# Designing a minibinder for a UPF0147 family protein

A tryptophan sits on the target's last helix, offering a broad aromatic face among small polar and charged neighbours. What should a binder set against such a surface? The target is a UPF0147 family protein from a Candidatus Diapherotrites archaeon, and the binder is a 92-residue minibinder. All structures and binding changes here are computational predictions, not experimental observations.

Target sequence: MPTKKVKDITAVKTDIQAIAELMESVLEDHQVPRNIRGAVDEAKRTIQNAKESMELSKAIYLLDDVSNDINLPAHSRTDLWTIISELEALKEKLG

Starting binder: DSDLDDLEDEIKAILKRIIKLAKKSFRRFRRRFRRPFRKIHSPYDRYILRRRFRRRLRKIRKAEEFALEELLRELKRLKRKKKKRKKKKKKQ

Backbone model:
């Protein structure tokens, strides 16, 4: 049996806010390139305004794309991978 | 400039492969961490597991930095060399 599924995005709003706070710590890092900041900021806005799981998928896609950038510092890359992993877990919860 | 372009492409390909391998390593590590964490209820044991996770994450970061650092430096050097060749051709 899979874990309990939550169909309503409002039921995971606290989880979304927790992930947004992880994104904020990346945005506060001065070593993160401008294009990466833009993608993280867009992903954060996307999950904060999410109405369904599709917005989580959009955020995952944006972050995964920039996480492959060869110019991204290693600590920022692992931070993005952690955020992506949390979004994937949240998306699985919604079903 | 075709010799420098070819070398730059080669270095970029190696960098992308290293990042891909590091990503696989991180995903494997993340999966293995989550499974034991769900089963552990003792606050002390959970604290120990979180500490191990953080130490391992630092090691993954360091390994990626080590693998990438020299190649990124060489890529920068090649970009400067290409600019120098362009400037020299313009003057001639």
């Amino acid at each position: 049996m899979p874990t309990k599924k939550v169909k309503d995005i409002t039921a995971v709003k606290t989880d979304i806010q927790a992930i947004a706070e992880l994104m904020e710590s990346v945005l506060e890092d001065h070593q993160v390139p401008r294009n990466i900041r833009g993608a993280v900021d867009e992903a954060k806005r996307t999950i904060q305004n999410a109405k369904e799981s599709m917005e989580l998928s959009k955020a995952i896609y944006l972050l995964d794309d920039v996480s492959n950038d060869i110019n991204l510092p290693a600590h920022s890359r692992t931070d993005l991978w952690t955020i992506i992993s949390e979004l994937e877990a949240l998306k699985e919860k919604l079903g | 400039d075709s010799d420098l372009d070819d070398l730059e492409d080669e270095i970029k390909a190696i960098l992308k492969r290293i990042i891909k391998l590091a990503k696989k390593s991180f995903r494997r590590f993340r999966r293995r961490f989550r499974r034991p964490f769900r089963k552990i209820h003792s606050p002390y044991d959970r604290y120990i597991l979180r500490r191990r996770f953080r130490r391992r994450l630092r090691k993954i970061r360091k390994a990626e930095e080590f693998a990438l650092e020299e190649l990124l430096r060489e890529l920068k050097r090649l970009k400067r060399k290409k600019k120098k060749r362009k400037k020299k051709k313009k003057k001639q």

That tryptophan is the target's W81, and the binder's first helix initially covers it with A22, K23 and F26. Each variant makes its replacements in the binder and is compared with the best design so far.

## Around the target's A74 and R77

What is the predicted binding outcome of F26M+E64K?

Result: A large reduction. Binder F26 lay against the target's W81 and T82, while E64, on the second helix, touched target A74 and formed a salt bridge with R77. The variant has no reliable docking position. Losing a ring and facing arginine with lysine could both contribute.

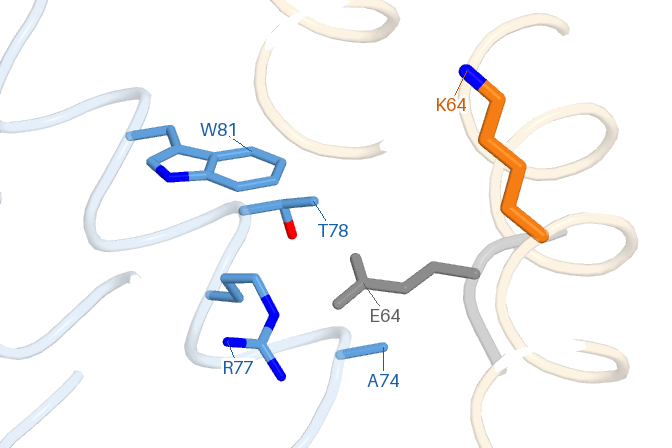
E64K, laid onto the earlier design's pose, near target A74, R77, T78 and W81, with the old side chain gray, the new one orange and target residues blue. These views use one predicted model apiece and draw its polar contacts as dashes; the description keeps to bonds found in a majority of the models.

Does the I19W+E64D variant lose predicted affinity?

Result: Yes, a great deal. Binder I19, on the first helix, rested against the target's I70 and R77. Tryptophan may crowd that spot, and aspartate keeps E64's charge with less reach, but the placement is too uncertain to tell which matters.

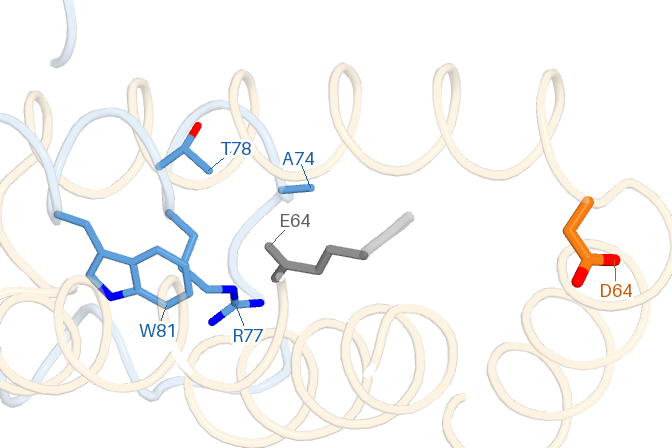
E64D, laid onto the earlier design's pose, near target A74, R77, T78 and W81.

How does F26Y+E64M change affinity for the target?

Result: It is predicted to stay about the same, so neither replacement is kept. Binder Y26 retains the contacts with target W81 and T82 and adds hydrogen bonding to T82. M64 gives up the salt bridge but lies against target A74, R77 and W81. The bridge therefore seems dispensable when other contacts compensate.

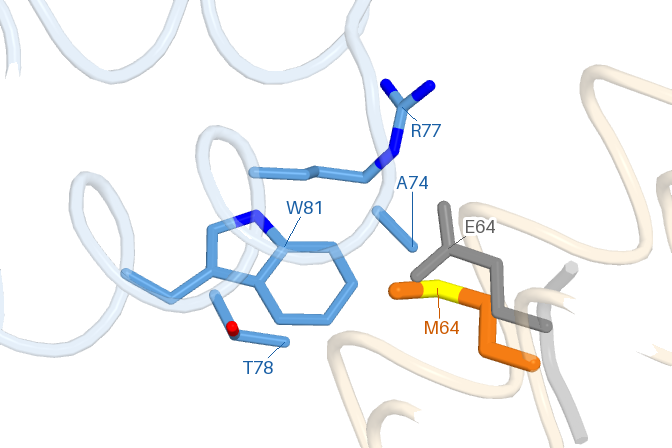
E64M beside target A74, R77, T78 and W81.

Is binding gained or reduced with L15W+E64W?

Result: Reduced, in the prediction. Binder L15, on the first helix, touched I70 in a target loop. Both replacements add large, rigid rings that may be hard to accommodate, though no dependable pose shows this.

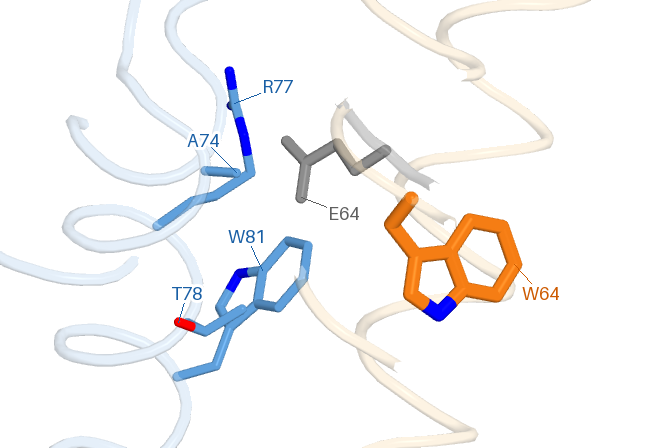
E64W beside target A74, R77, T78 and W81.

## The flanks of the target's W81

How would you characterise the effect of K23S+L68P on binding?

Result: Strongly unfavourable, as modelled, with no settled placement. Binder K23 lay along target W81, paired with D64 and hydrogen-bonded to N68, a span serine cannot cover. Binder L68 only grazed target R77, but proline there may disrupt the second helix.

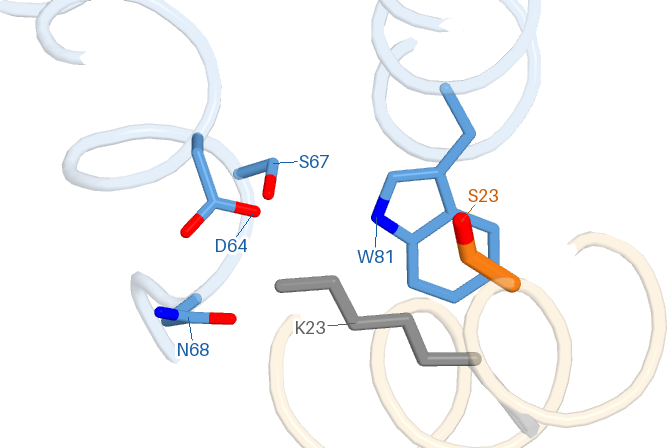
K23S, laid onto the earlier design's pose, near target D64, S67, N68 and W81.

How does R30Q+R61L compare with the best design so far?

Result: It is expected to underperform by a wide margin. Binder R30, on the first helix, hydrogen-bonded to target S85 and paired with E86. R61, on the second, contacted target H75 and T78 and paired with D79. Removing both salt bridges together may be too much, and no trustworthy pose remains.

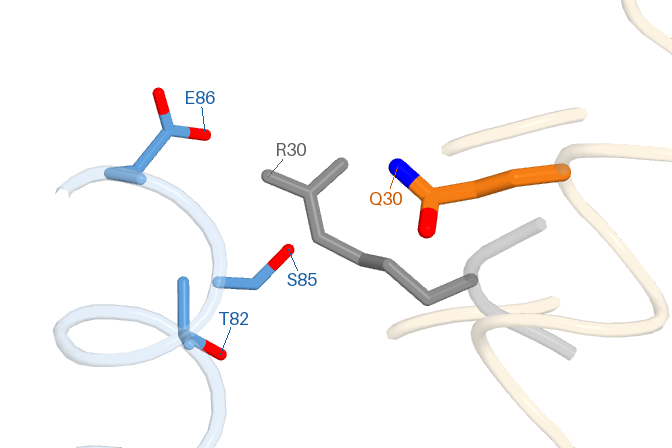
R30Q, laid onto the earlier design's pose, near target T82, S85 and E86.

What is the predicted binding outcome of R61Y+E64Q?

Result: A large reduction. These neighbours on the binder's second helix paired with the target's D79 and R77, respectively. Both become neutral, and the rigid tyrosine may fit poorly beside target T78, but the docking is too uncertain to confirm it.

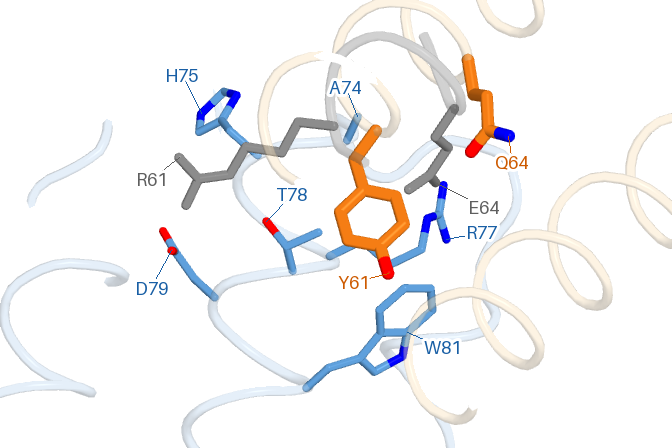
R61Y+E64Q, laid onto the earlier design's pose, near target A74, H75, R77, T78, D79 and W81.

Does the K23Q+F26Y variant lose predicted affinity?

Result: Yes, and its position on the target becomes unclear. Glutamine cannot reproduce the binder lysine's salt bridge to target D64. Because Y26 was tolerated alongside M64, suspicion falls on Q23, although neither replacement is tested alone.

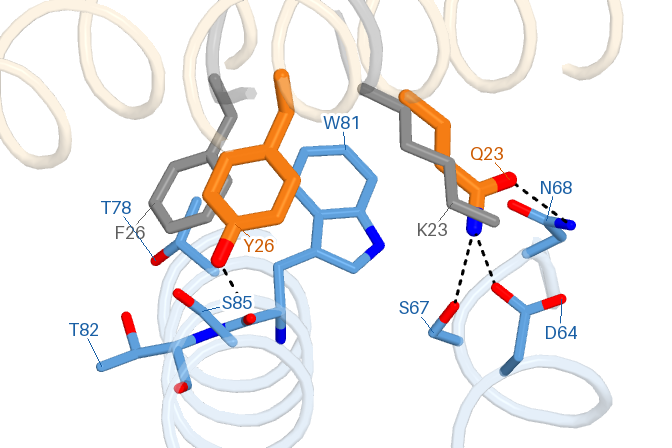
K23Q+F26Y beside target D64, S67, N68, T78, W81, T82 and S85.

## The binder's second helix and its neighbours

How does E64R+L72Y change affinity for the target?

Result: It is predicted to fall sharply. Binder R64 would put a positive charge beside the target's R77, while Y72 enlarges a leucine that only brushed target I70. Repulsion and crowding are plausible, but there is no credible pose to inspect.

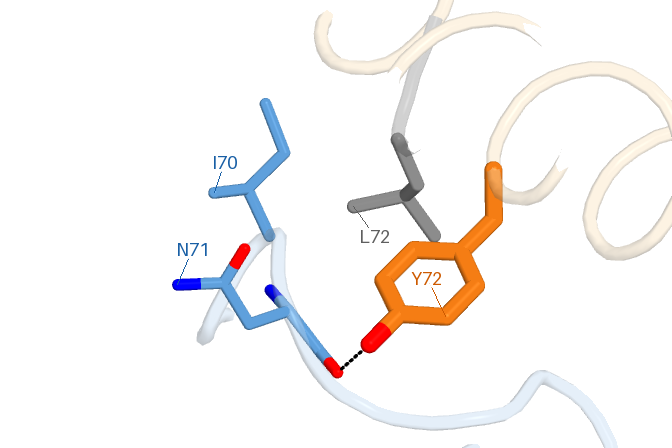
L72Y beside target I70 and N71.

Is binding gained or reduced with R61M+R73A?

Result: Gained, by a large predicted margin, and both replacements are carried forward. Binder M61 gives up arginine's polar contacts and only skims target T78 and W81. Position 73, also on the second helix, has no lasting target contact before or after.

The binder shifts: its I19 reaches target W81, F26 reaches S85 and F37 reaches A89. Its K23 loses the hydrogen bond to target N68, and its E64 loses the bridge to R77. The benefit may come from this new seating, and neither replacement can claim it alone.

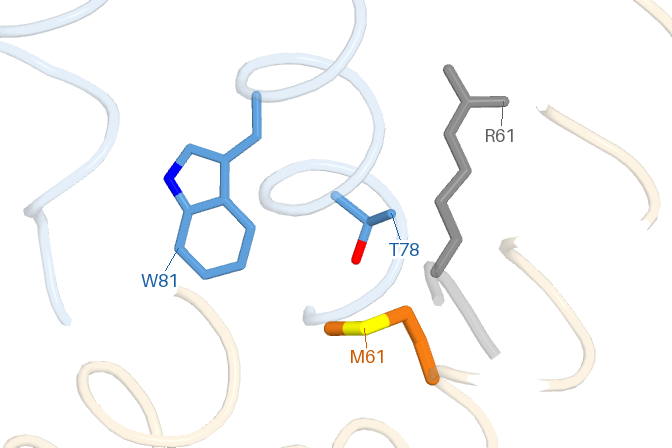
R61M near target T78 and W81, with the old binder laid onto the new pose.

How would you characterise the effect of R46K+R50K on binding?

Result: Unfavourable, as modelled. On the binder's second helix, R46 paired with target D15 and R50 with both D15 and E86. K46 makes no persistent contact, and K50 keeps only the bridge to E86. Charge is unchanged, so arginine's reach and branching hydrogen bonds probably matter here.

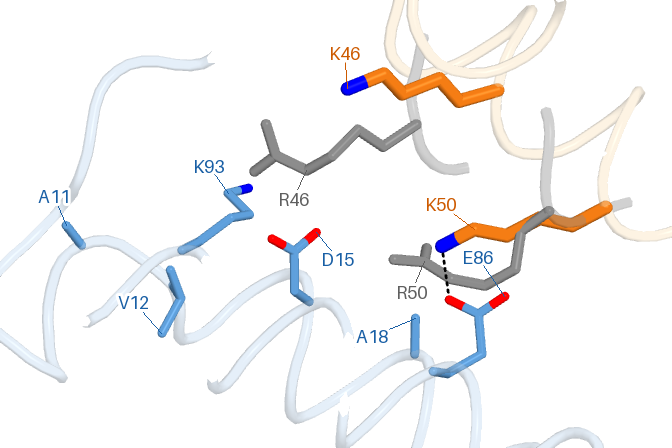
R46K+R50K beside target A11, V12, D15, A18, E86 and K93.

How does R38T+K76H compare with the best design so far?

Result: It is expected to underperform. Binder R38, late in the first helix, paired with target E92. In a shifted pose, T38 instead meets the target's A18 and I19, while binder H76, previously out of steady contact, grazes target N71. The binder's I19 leaves target W81 and its F37 leaves A89, and new contacts elsewhere apparently fail to compensate.

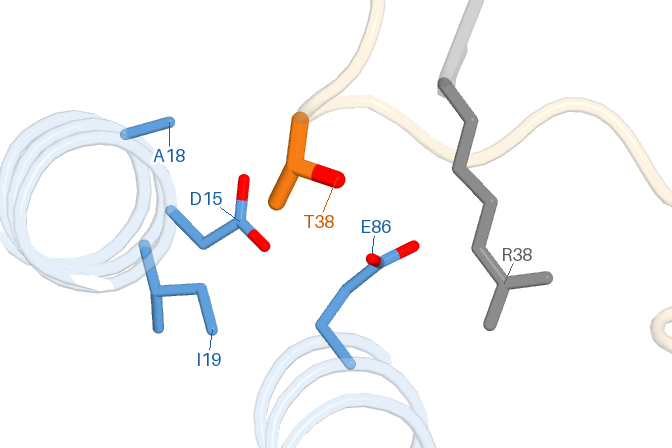
R38T near target D15, A18, I19 and E86, with the old binder laid onto the new pose.

## Along the binder's first helix and across to the target's loop

What is the predicted binding outcome of K23R+K79I?

Result: A large reduction, with no well-defined pose. Binder K23 lay against target W81, and K79, on the second helix, barely reached target N71. Serine, glutamine and arginine at 23 all accompany predicted losses, hinting that lysine's slender shape matters, though each comes with another replacement.

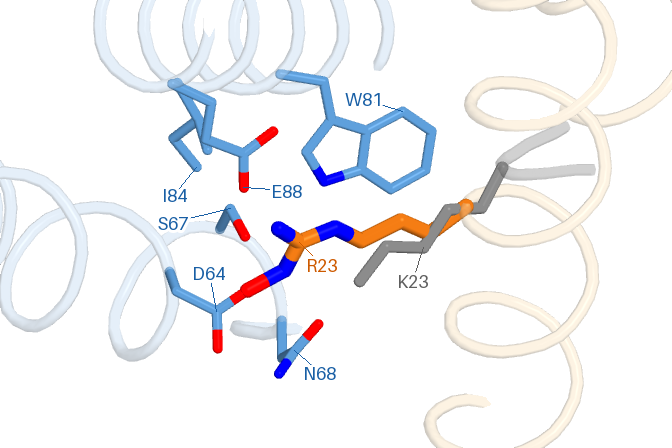
K23R beside target D64, S67, N68, W81, I84 and E88.

Does the I19V+F26Y variant lose predicted affinity?

Result: Yes, a great deal. Binder I19 spanned target I70, R77 and W81, but the shorter valine reaches only R77. Y26 stays on target W81 and hydrogen-bonds to its backbone, yet loses T82 and S85. Thinner packing is a likely cause, so tyrosine's earlier tolerance may depend on its surroundings.

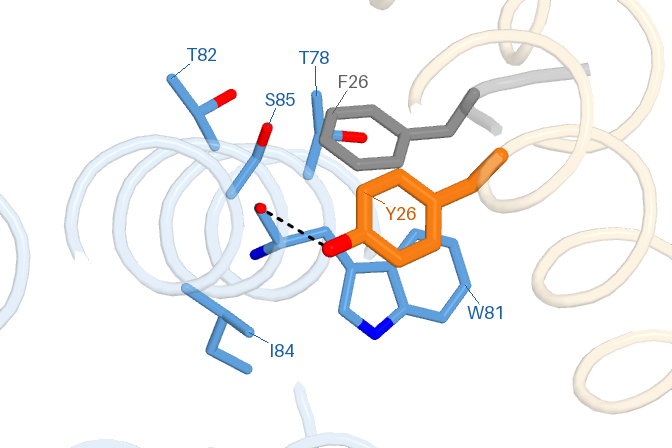
F26Y beside target T78, W81, T82, I84 and S85.

How does R38D+K76A change affinity for the target?

Result: It is predicted to fall. Binder D38 loses the bridge to target E92, and F37 comes away from target A89. Position 76 makes no steady contact either way. Both replacements of R38 remove the same charge pair, suggesting it helps hold this end, although both variants also alter K76.

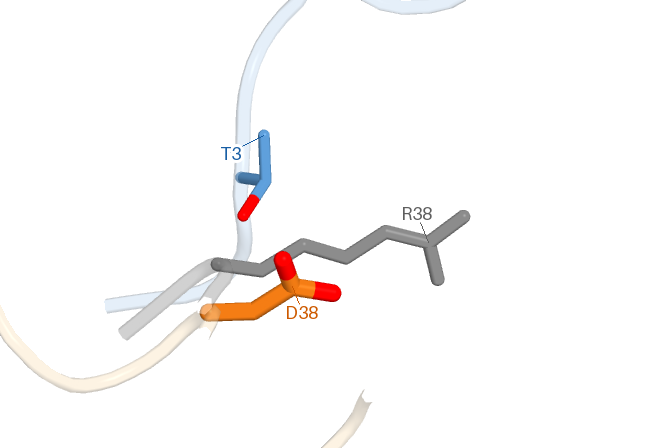
R38D with target T3, the old binder laid onto the new pose.

Is binding gained or reduced with F26I+L72Q?

Result: Greatly reduced, in the prediction. Binder I26 keeps target W81 but loses T82 and S85, perhaps because a branched chain covers less surface than a ring. Binder Q72 trades contact with target N71 for hydrogen bonds to the backbone of target I70 and L72, apparently without making up the difference.

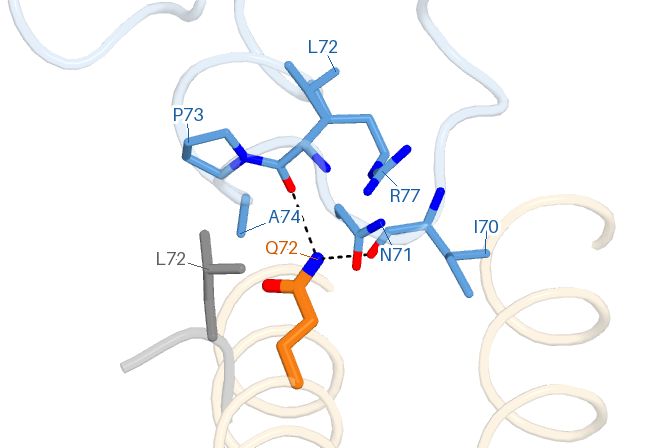
L72Q beside target I70, N71, L72, P73, A74 and R77.

How would you characterise the effect of L15I+K86A on binding?

Result: Favourable, as modelled, and both replacements are carried forward. Binder L15 no longer had a steady contact, whereas I15 meets target I70 as binder I19 leaves it. Binder position 86, on the second helix, has no steady contact before or after. Binder F33 also gains target A89, and R34 gains E88. Isoleucine's shape may suit the loop, but its contribution is not isolated.

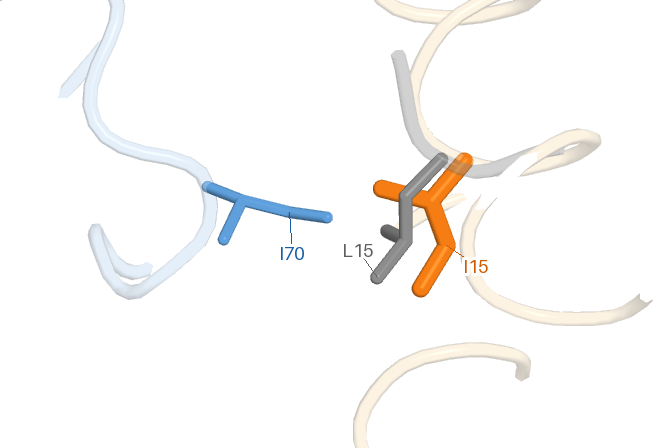
L15I beside target I70.

How does R27F+Y47K compare with the best design so far?

Result: It is expected to underperform by a wide margin. Neither binder position had a steady target contact, and K47, on the second helix, still has none. F27 lands on target W81, I84 and S85, but the pose shifts: binder F26 loses target S85 and R30 loses its bridge to E88. The added ring may disturb more than it contributes.

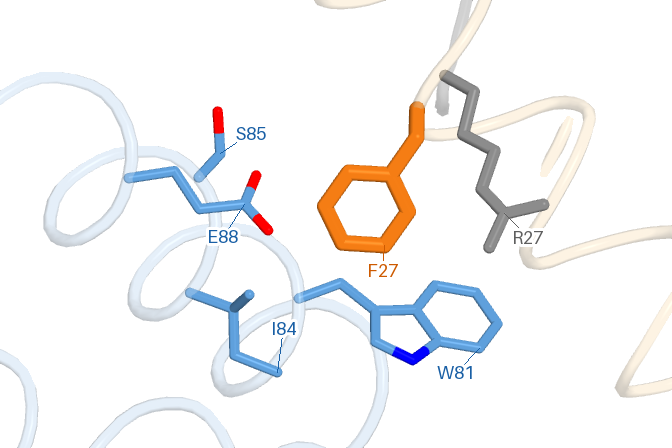
R27F beside target W81, I84, S85 and E88.

What is the predicted binding outcome of R30V+E65A?

Result: A large reduction. Binder R30 lay against target S85 and paired with E88, while E65, on the second helix, touched target A74 and hydrogen-bonded to T78. The short replacements only graze S85 and A74. The pose shifts and binder F33 leaves target E86 and A89, suggesting that the long polar side chains helped position the helices.

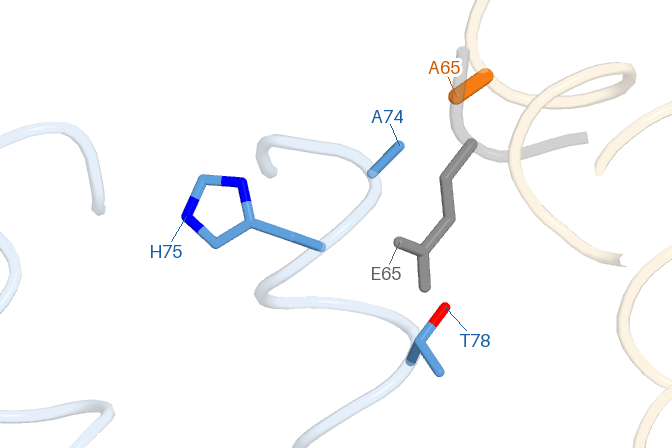
E65A beside target A74, H75 and T78.

## What this target wants from a binder

The best design overall is L15I+R61M+R73A+K86A, predicted to bind far better than the start, with a confidently modelled interface.

Final binder: DSDLDDLEDEIKAIIKRIIKLAKKSFRRFRRRFRRPFRKIHSPYDRYILRRRFRRRLRKIMKAEEFALEELLAELKRLKRKKKKRAKKKKKQ

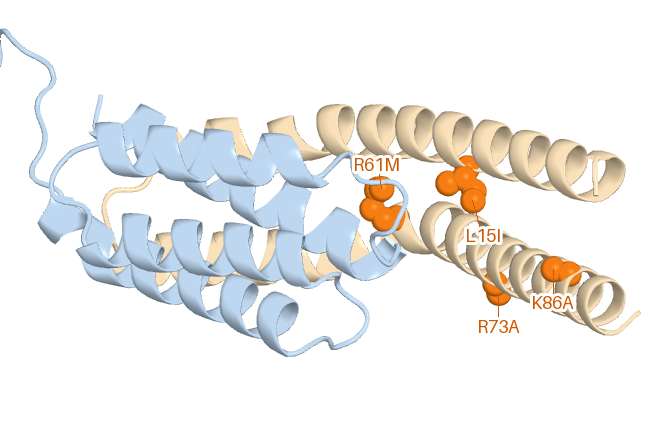
The final complex, with the target pale blue, the binder pale orange and side chains that differ from the start as orange spheres.

The predictions favour close packing around the target's W81, supplied by binder I19, A22, K23 and F26. Isoleucine at 19, lysine at 23 and phenylalanine at 26 are the best-supported choices. Binder I15 meets the target's I70 at one end of the site, while the rings of F33 and F37 cover target A89 at the other.

Around this core, the predictions favour arginines facing the target's acids: binder R30 and R34 at E88, R34 and R38 at E92, R46 and R50 at D15, and R50 and R54 at E86. Binder E65 supplies a hydrogen bond to target T78. Yet not every salt bridge needs keeping, since methionine at binder position 61, paired with alanine at 73, accompanies the largest predicted gain.

The predictions discourage tryptophan at binder positions 15 and 19, positive charge at 64, proline in the second helix, an extra ring at 27, and shorter side chains at 30, 38, 46, 50 and 65. Because every variant pairs two replacements, these preferences are inferences. Together they favour judging a replacement by how the whole binder sits, since a new local contact can come with losses across the interface.